# Fitting a minibinder to a tyrosine-rich helix of a Methanobacterium response regulator

A tyrosine sits midway along the last helix of this target, a response regulatory domain-containing protein from Methanobacterium. Its ring offers a flat surface for packing and its hydroxyl a partner for hydrogen bonds, amid a mixture of charged and hydrophobic neighbors. Every structure and outcome described here is computed, and none rests on a binding measurement.

Target sequence: MSDTTILIVEDEAMTAMNLQNWFEFWGYNAPLIACSEKTALKKVQEIKIDLVLINIELGNMNGRINFAKKVADNFDTAIVYITPYFNNEIMQHMRATKPYGCIFKPLEENQLKYTVENALYKRKIYKRFIASK

Starting binder: DDLDFFSDEEMEDFIELIKDNKEALEDLAEWLKEKAYETKNEEVRKYLERFAKAIEKVIKELQ

This is the structural model for those sequences.
């Protein structure tokens, strides 16, 4: 309900705009878009980002997971993946970034909505009761 | 000193917000139990466990 800042890491413009539209319909401010890991990291460094939604494909997996690890290690930002299924080794690398949510493709609007709301709530719990305790 | 837990009403309001999605409820309950296992603070552990049990009760009612 508060002013939540969301960043979408997605290099396909139409996909990014469609995601933005869903978030706006749900009552969020329009998410910021980053089309590369470099741009995404710069935004996280410059702006307080509450949640980053990271689209994973086989061809960008390593860069996107490395970005997520930097976010998890250095910033108070919830990570949510949108991803195909991978083998267990790759999935373990993604889990090591401690995401607050993970959505397997194909993407459904309601699944994304509830996953994002759940992730933001987990972050609120973590910050209030866990992080400094 | 201040463990500013969500009130029972706040907790119930969030559960109501997501209750139409059983997978989201299950994910939150499992996450809470994991964090309860990890924390060294007994008051936090008891709170997280109670929250998880409240969610599990709701999940059971959806069946």
């Amino acid at each position: 309900m508060s002013d939540t800042t969301i960043l979408i890491v997605e290099d396909e413009a139409m996909t990014a705009m469609n995601l933005q539209n869903w978030f706006e319909f749900w009552g969020y401010n329009a998410p910021l878009i980053a089309c590369s890991e470099k741009t995404a990291l710069k935004k996280v460094q410059e702006i307080k980002i509450d949640l980053v939604l990271i689209n994973i494909e086989l061809g960008n997996m390593n860069g996107r997971i490395n970005f997520a690890k930097k976010v998890a290690d250095n910033f108070d930002t919830a990570i949510v993946y949108i991803t195909p299924y991978f083998n267990n080794e790759i999935m373990q690398h993604m889990r090591a970034t401690k995401p607050y949510g993970c959505i397997f493709k194909p993407l459904e609007e309601n699944q994304l909505k509830y996953t994002v709301e759940n992730a933001l709530y987990k972050r609120k719990i973590y910050k209030r009761f866990i992080a400094s305790k | 000193d201040d463990l500013d837990f969500f009130s029972d009403e706040e907790m119930e309001d969030f559960i109501e917000l997501i209750k139409d999605n059983k997978e989201a409820l299950e994910d939150l309950a499992e996450w809470l139990k994991e964090k309860a296992y990890e924390t060294k603070n007994e008051e936090v552990r008891k709170y997280l466990e109670r929250f998880a049990k409240a969610i599990e009760k709701v999940i059971k009612e959806l069946q």

That tyrosine is the target's Tyr121, and the three-helix, 63-residue binder initially meets it with Phe6, Phe14 and Phe51. Target Tyr114 and Asn118 lie toward one end of the site, with Ile125, Arg128, Phe129 and Ile130 toward the other. Residues numbered 100 or above belong to the target, and all mutations are in the binder. Each variant is made from, and compared with, the best design so far, called the template.

## F5A+D20G+W31F

The combination F5A+D20G+W31F is predicted to be neutral, so the starting design remains the template. In the N-terminal loop, Ala5 gives up the packing of Phe5 on target Phe129 and only grazes Arg128. Gly20, like the aspartate it replaces, hardly reaches Tyr114. On helix 2, Phe31 keeps the tryptophan's contacts with Lys122 and Ile125 but loses Tyr100 and Tyr126. Binder Leu28 and Leu32 move into contact while the N-terminal loop sheds other interactions, so gains and losses may cancel.

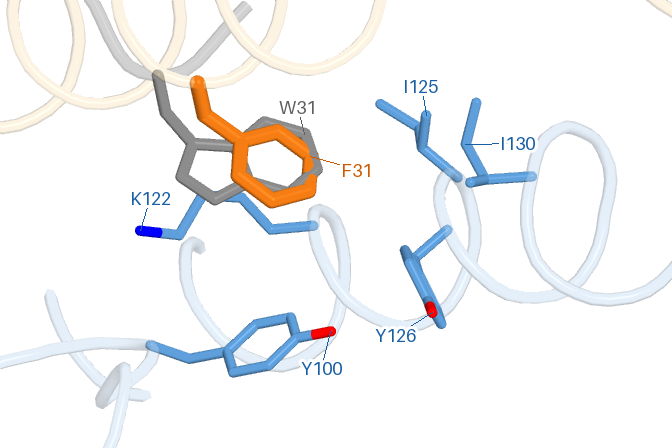
W31F beside target Tyr100, Lys122, Ile125, Tyr126 and Ile130, with the old side chain gray, the new one orange and target residues blue. The close-ups each come from a single predicted structure, whose polar contacts are dashed; the discussion ignores those that don't recur across predictions.

## D4I

D4I is computed to be unfavorable and is dropped. Binder Asp4 makes a backbone hydrogen bond to target Arg128, whereas the isoleucine variant has no reliable pose. Isoleucine has the same backbone groups, so the cause is unclear. Its branched side chain may alter the loop, or the negative charge may be useful near an arginine.

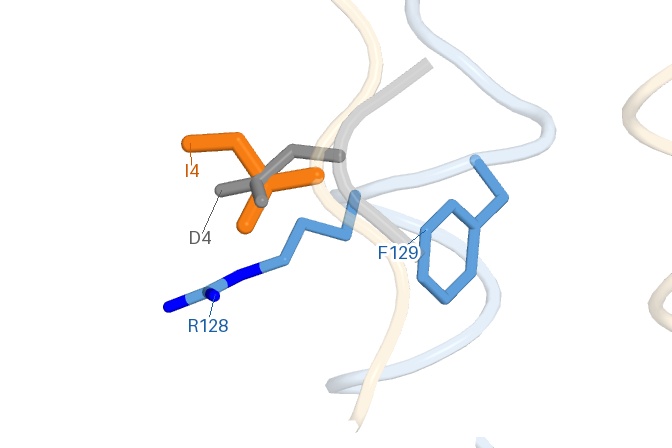
D4I with target Arg128 and Phe129.

## F5I+L17S+N21S

With F5I+L17S+N21S the modelled interface improves, and this variant becomes the template. Ile5 has no persistent contact where Phe5 lay against target Phe129, but binder Leu3 and Val44 now meet that ring. Ser17 on helix 1 stays at the fringe of Tyr114 and Glu117, as leucine did. Ser21 preserves the asparagine's packing on Tyr114, and binder Asp20 joins it. Smaller side chains may let this loop settle closer, although no single mutation can be credited. The gain comes despite losing Asp4's hydrogen bond to Arg128.

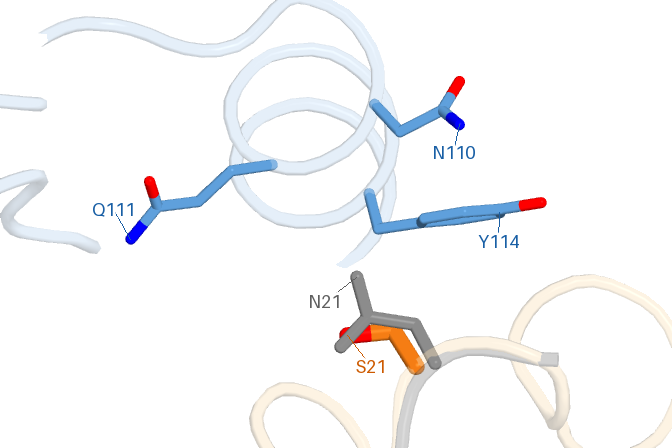
N21S with target Asn110, Gln111 and Tyr114.

## F14N

F14N underperforms in silico and is not kept. Phe14, on helix 1, rests against target Glu117 and Tyr121. Asparagine still touches Tyr121 and even hydrogen-bonds to it, but binder Ile18 and Asp20 lose their packing on Tyr114. A polar group pays to shed its water, and the new bond probably does not make up for that cost and the lost nonpolar surface.

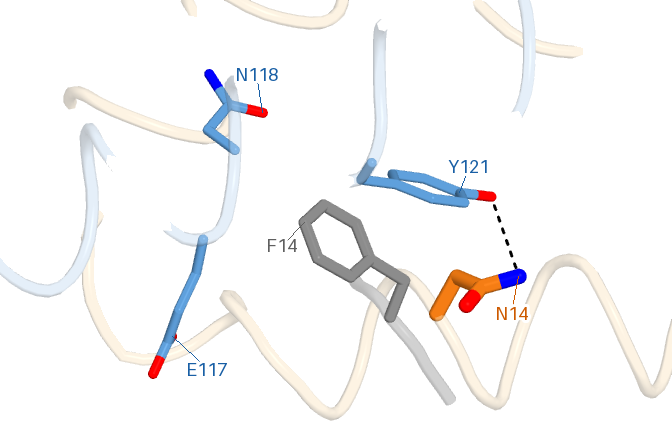
F14N with target Glu117, Asn118 and Tyr121.

## F14M+Y47S

F14M+Y47S is predicted to be strongly deleterious, leaving the template unchanged. The mutations remove aromatic rings from separate parts of the interface: Phe14 against target Glu117 and Tyr121, and Tyr47, on helix 3, against Phe129. No trustworthy pose emerges, and this variant alone cannot show which substitution is responsible.

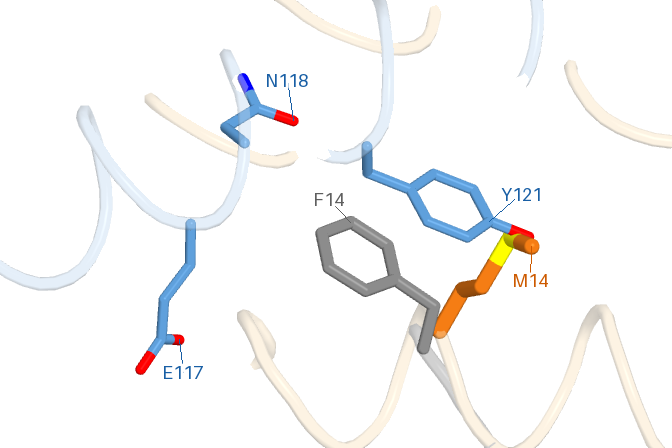
F14M with target Glu117, Asn118 and Tyr121, the variant superimposed on the earlier design's pose.

## F14M

F14M alone is superior by the score and is carried forward. Methionine keeps the packing on target Tyr121 and releases Glu117. Binder Ser17 now hydrogen-bonds to Tyr121, Ile5 reaches Phe129 and Leu32 reaches Ile125, while Phe51 leaves Tyr121. A flexible nonpolar chain seems to fit here better than a rigid ring or a short amide. The result also points to Y47S as the damaging mutation in the previous pair, presumably because serine cannot cover Phe129.

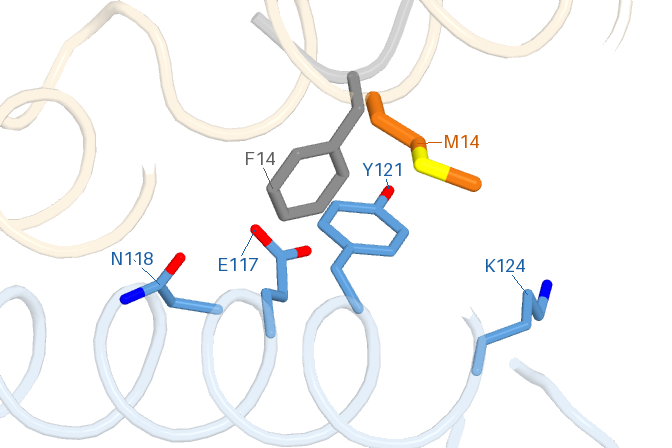
F14M with target Glu117, Asn118, Tyr121 and Lys124.

## W31F

With W31F by itself, the modelled interface deteriorates, and the template keeps its tryptophan. Trp31 spans target Lys122, Ile125 and Tyr126, while the smaller phenyl ring covers Lys122 and Ile125 only. Losing Tyr126 is a plausible cost in this background.

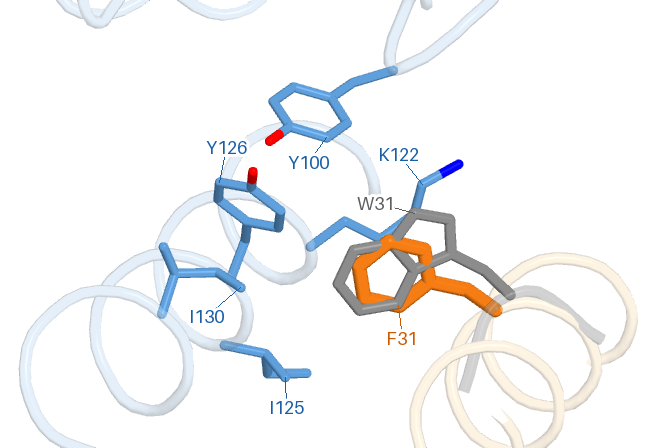
W31F with target Tyr100, Lys122, Ile125, Tyr126 and Ile130.

## M11Q+W31F

M11Q+W31F is predicted to be beneficial, and both mutations enter the template. Phe31 again lacks the Tyr126 contact, and position 11 on helix 1 makes no lasting contact as either methionine or glutamine. Elsewhere, binder Asp4 regains its backbone bond to target Arg128, Met14 reaches Lys124 and Ser17 bonds to Glu117, though Ile18 leaves Tyr114.

Since W31F alone is unfavorable, M11Q makes the difference, apparently indirectly. Glutamine suits an exposed helical position and might affect how helix 1 sits, but its own contacts offer no explanation.

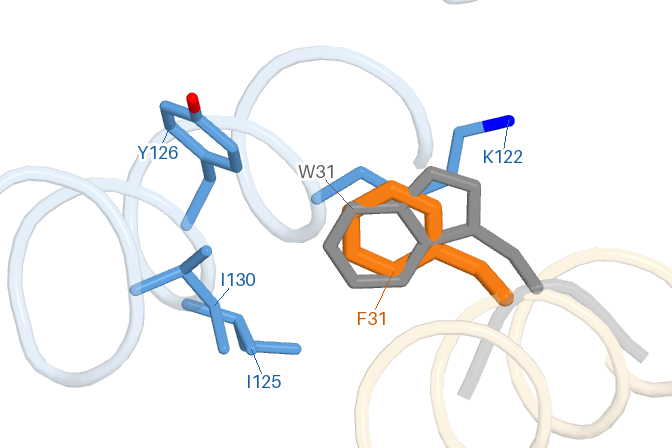
W31F with target Lys122, Ile125, Tyr126 and Ile130.

## L28V+L32A

L28V+L32A is computed to be highly unfavorable and is discarded. These helix 2 leucines lie against target Lys122 and Ile125, respectively, and with both shortened the binder has no dependable pose. Valine is also a poorer helix former than leucine. The pair may support the binder's own core as well as the interface, but their contributions cannot be separated.

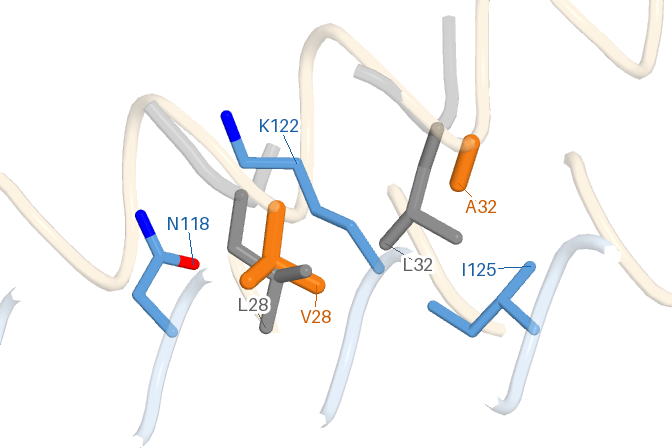
L28V and L32A with target Asn118, Lys122 and Ile125.

## F6W+L28W

F6W+L28W underperforms badly in silico, and the template stands. Binder Phe6 nestles among target Lys124, Ile125, Arg128 and Phe129, while Leu28 meets Lys122. With tryptophan at both positions, the model cannot place the binder with confidence. Crowding at either site is a reasonable guess. Both smaller and larger replacements of Leu28 now appear in poor variants, though always with a second mutation.

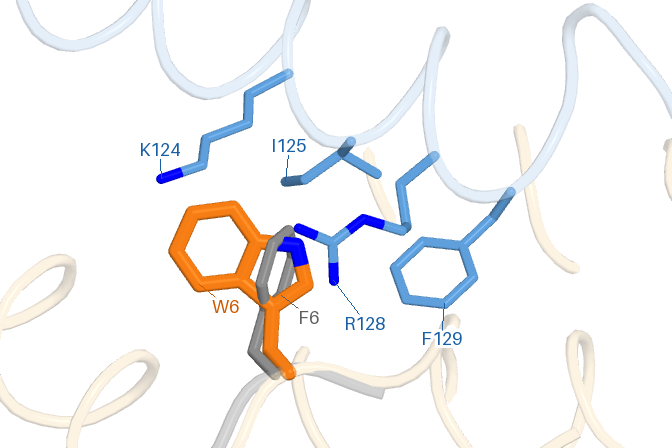
F6W with target Lys124, Ile125, Arg128 and Phe129, the variant overlaid on the earlier design's pose.

## I18L+E43D

I18L+E43D outperforms the template in silico and replaces it. On helix 1, Leu18 keeps the isoleucine's contacts with target Asn118 and Tyr121 and adds Tyr114. Leucine branches farther from the backbone, which may help it bridge the two tyrosines. Binder Phe31 also gains Tyr100, while Ser17 loses its bond to Glu117. Position 43, on helix 3, has no consistent target contact with either acid, so I18L is the likelier contributor, although it is not tested alone.

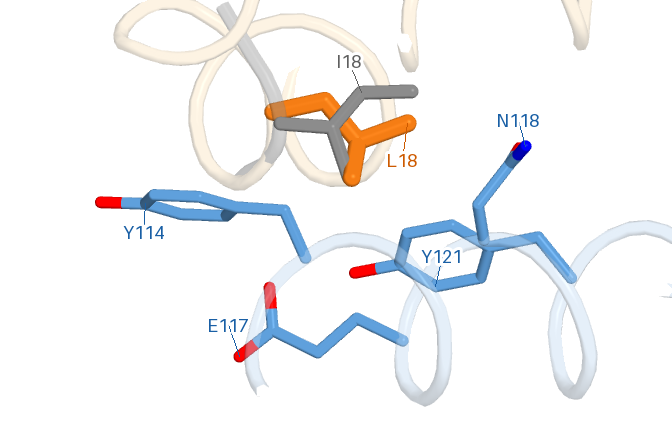
I18L with target Tyr114, Glu117, Asn118 and Tyr121.

## K35V+V44D

K35V+V44D is predicted to be neutral and is not adopted. On helix 2, Lys35 lies against target Ile130, and valine adds Ile125. On helix 3, Asp44 packs on Phe129, which Val44 only brushes. Binder Glu10 gains a salt bridge to Arg128 and Phe31 reaches Tyr126. Meanwhile, the backbone bond to Arg128 passes from Asp4 to Ile5, and Leu3 leaves Phe129. The rearrangement brings no net advantage.

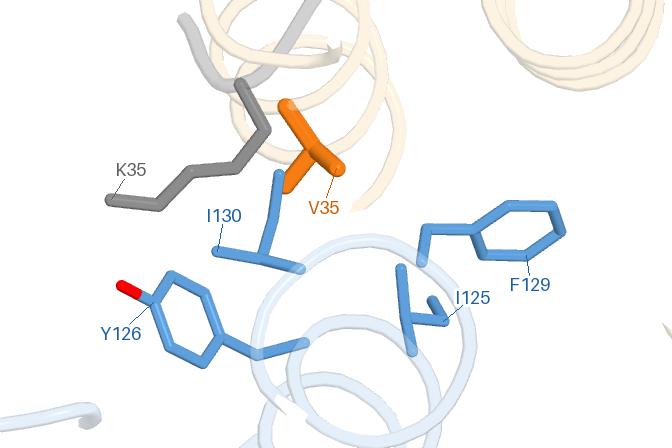
K35V with target Ile125, Tyr126, Phe129 and Ile130.

## D20N

D20N leaves the score essentially unchanged, so Asp20 stays. Both side chains pack on target Tyr114 from the loop after helix 1. They are nearly the same shape, which suggests that this contact does not depend on the negative charge.

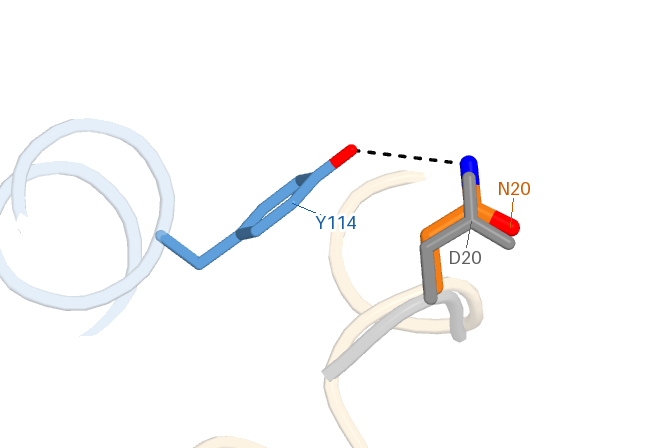
D20N with target Tyr114.

## K35V

K35V alone is inferior by the score and is set aside. The binder adopts a different pose, with Val35 against target Tyr121, far along the helix from Ile130, where Lys35 rests. The long lysine may help specify the register. However, valine keeps the Ile130 contact when paired with V44D, so any such role depends on its surroundings.

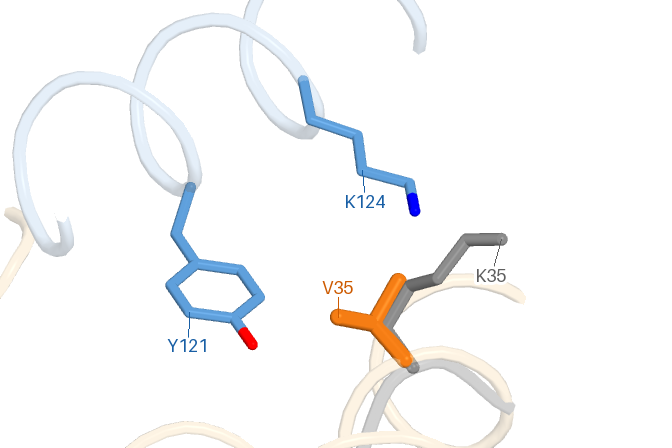
K35V with target Tyr121 and Lys124, the old binder superimposed on the new pose.

## D20G+V44D

D20G+V44D is predicted to be deleterious and is not retained. Glycine leaves only a glancing contact where Asp20 packs on target Tyr114. Asp44 again meets Phe129, accompanied as before by the Glu10 salt bridge to Arg128 and the loss of Leu3 from Phe129. A carboxylate is an awkward neighbor for a nonpolar ring, but V44D also occurs in a neutral variant, so neither mutation is clearly to blame.

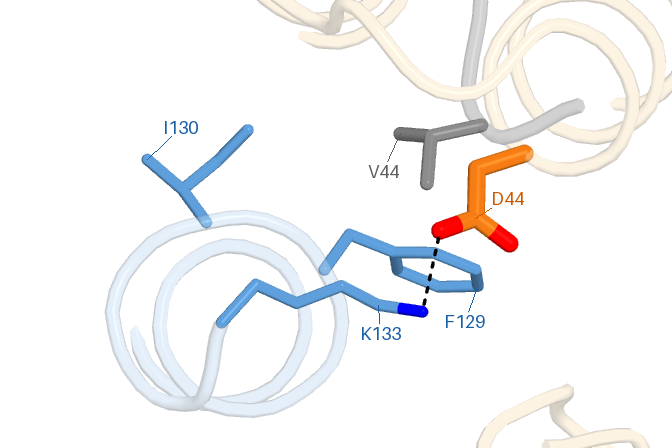
V44D with target Phe129, Ile130 and Lys133.

## E16N+D20G

The modelled interface deteriorates with E16N+D20G, and the template is kept. Position 16 has no stable target contact before or after, while Gly20 again largely gives up Tyr114. Binder Leu3 and Phe6 both leave target Phe129 and Asp4 loses its bond to Arg128, although Thr39 reaches Phe129 and the Glu10 salt bridge reappears. Asparagine and glycine are poor helix formers and could loosen the end of helix 1, but the distant changes have no direct explanation.

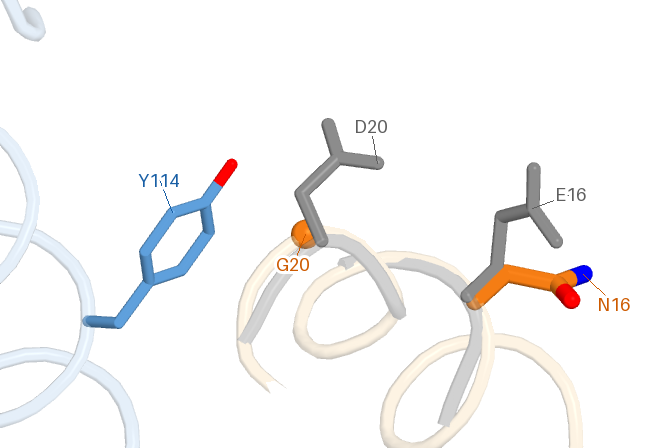
D20G and E16N with target Tyr114.

## M14F+V44T

M14F+V44T is far inferior by the score and is abandoned. The restored Phe14 adds target Glu117 to the methionine's Tyr121 contact, and Thr44 packs on Phe129 more closely than valine. Binder Phe51 returns to Tyr121, but Ser17 loses its hydrogen bond there, and Leu3 and Asp4 lose their holds on Phe129 and Arg128. The changes around Tyr121 reverse those seen with F14M, consistent with a preference for methionine. Threonine may share responsibility for so large a drop.

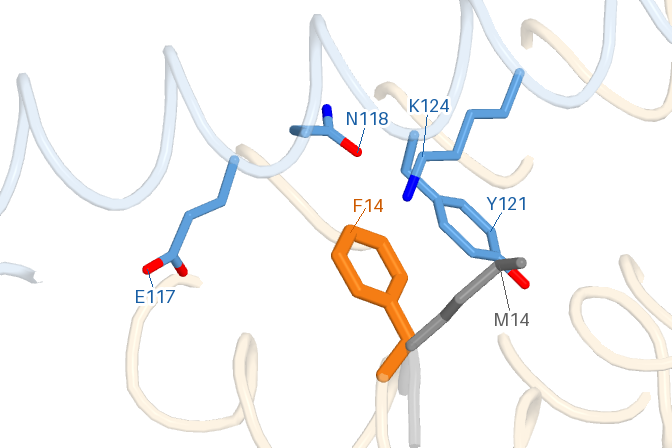
M14F with target Glu117, Asn118, Tyr121 and Lys124.

## K46A

K46A is computed to be neutral, and the template keeps its lysine. Neither side chain engages the target steadily from this position on helix 3, and alanine is readily accommodated in a helix.

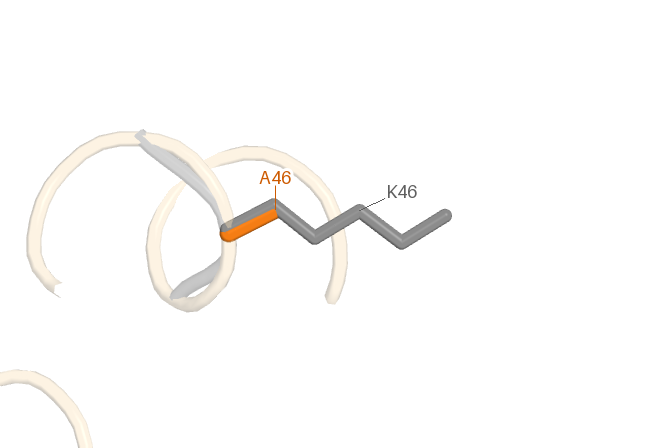
K46A, with no target residue near enough to be drawn.

## D20G+T39A

D20G+T39A performs on a par with the template in silico and is not taken forward. Gly20 once more retreats to the edge of target Tyr114. Loop residue 39 only skims Ile130 as either threonine or alanine, and binder Asp4 gains packing on Arg128. Glycine at position 20 is therefore tolerable in some combinations, though no variant containing it improves on its template.

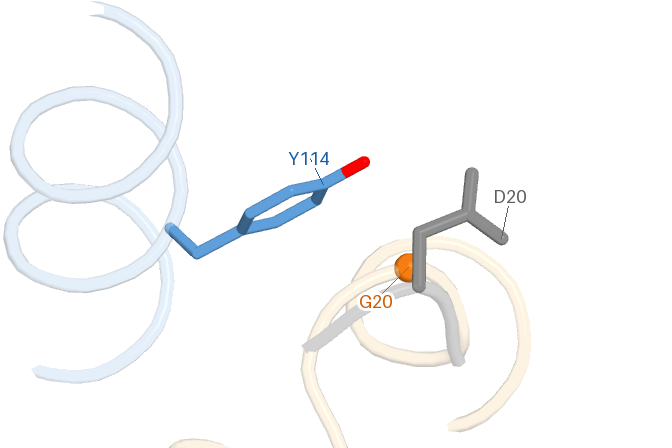
D20G with target Tyr114.

## The final design and what the target asks of a binder

The best design is the template established by I18L+E43D. It carries F5I+M11Q+F14M+L17S+I18L+N21S+W31F+E43D, is far superior to the start by the score, and has a confidently predicted interface.

Final binder: DDLDIFSDEEQEDMIESLKDSKEALEDLAEFLKEKAYETKNEDVRKYLERFAKAIEKVIKELQ

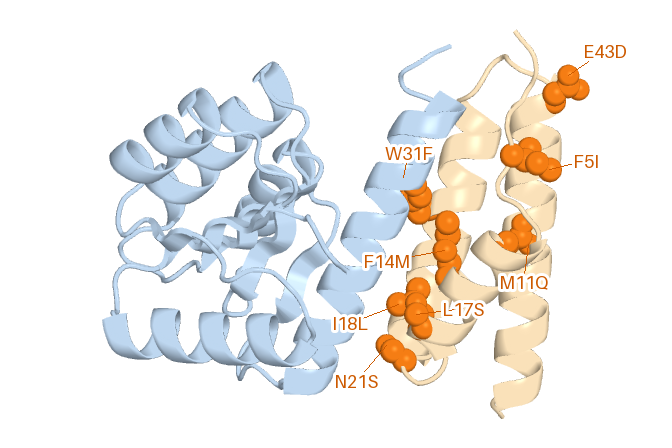
The final complex, with the target pale blue, the binder pale orange and side chains that differ from the start shown as orange spheres.

Around target Tyr121, the predictions favor aliphatic packing with a small polar partner alongside: methionine at binder position 14, leucine at 18, and Ser17 supplying a hydrogen bond. Leu18 also reaches Tyr114, which the compact Asp20 and Ser21 meet from the loop, and asparagine serves about equally well at 20. On helix 2, Ala24 packs on Asn118, while Asp27 hydrogen-bonds to it and forms a salt bridge with Lys122. Neither of these binder positions is varied, so their importance is untested.

Farther along the site, the predictions favor hydrophobic cover for target Ile125 and Phe129. This comes from binder Phe6, Leu32, Tyr47 and an aromatic ring at 31, helped by Leu3 and Ile5. Phenylalanine at 31 is favorable only in the company of Gln11. Leucine is the safest choice at 28, as are Asp4 beside Arg128 and Lys35 against Ile130.

The predictions argue against asparagine at 14, isoleucine at 4, serine at 47 and valine introduced alone at 35. They also disfavor shrinking 28 and 32 together, enlarging 6 and 28 to tryptophan together, and restoring Phe14 alongside Thr44. An added hydrogen bond or salt bridge does not by itself mean tighter predicted binding, and should be weighed against the packing lost elsewhere along the helix.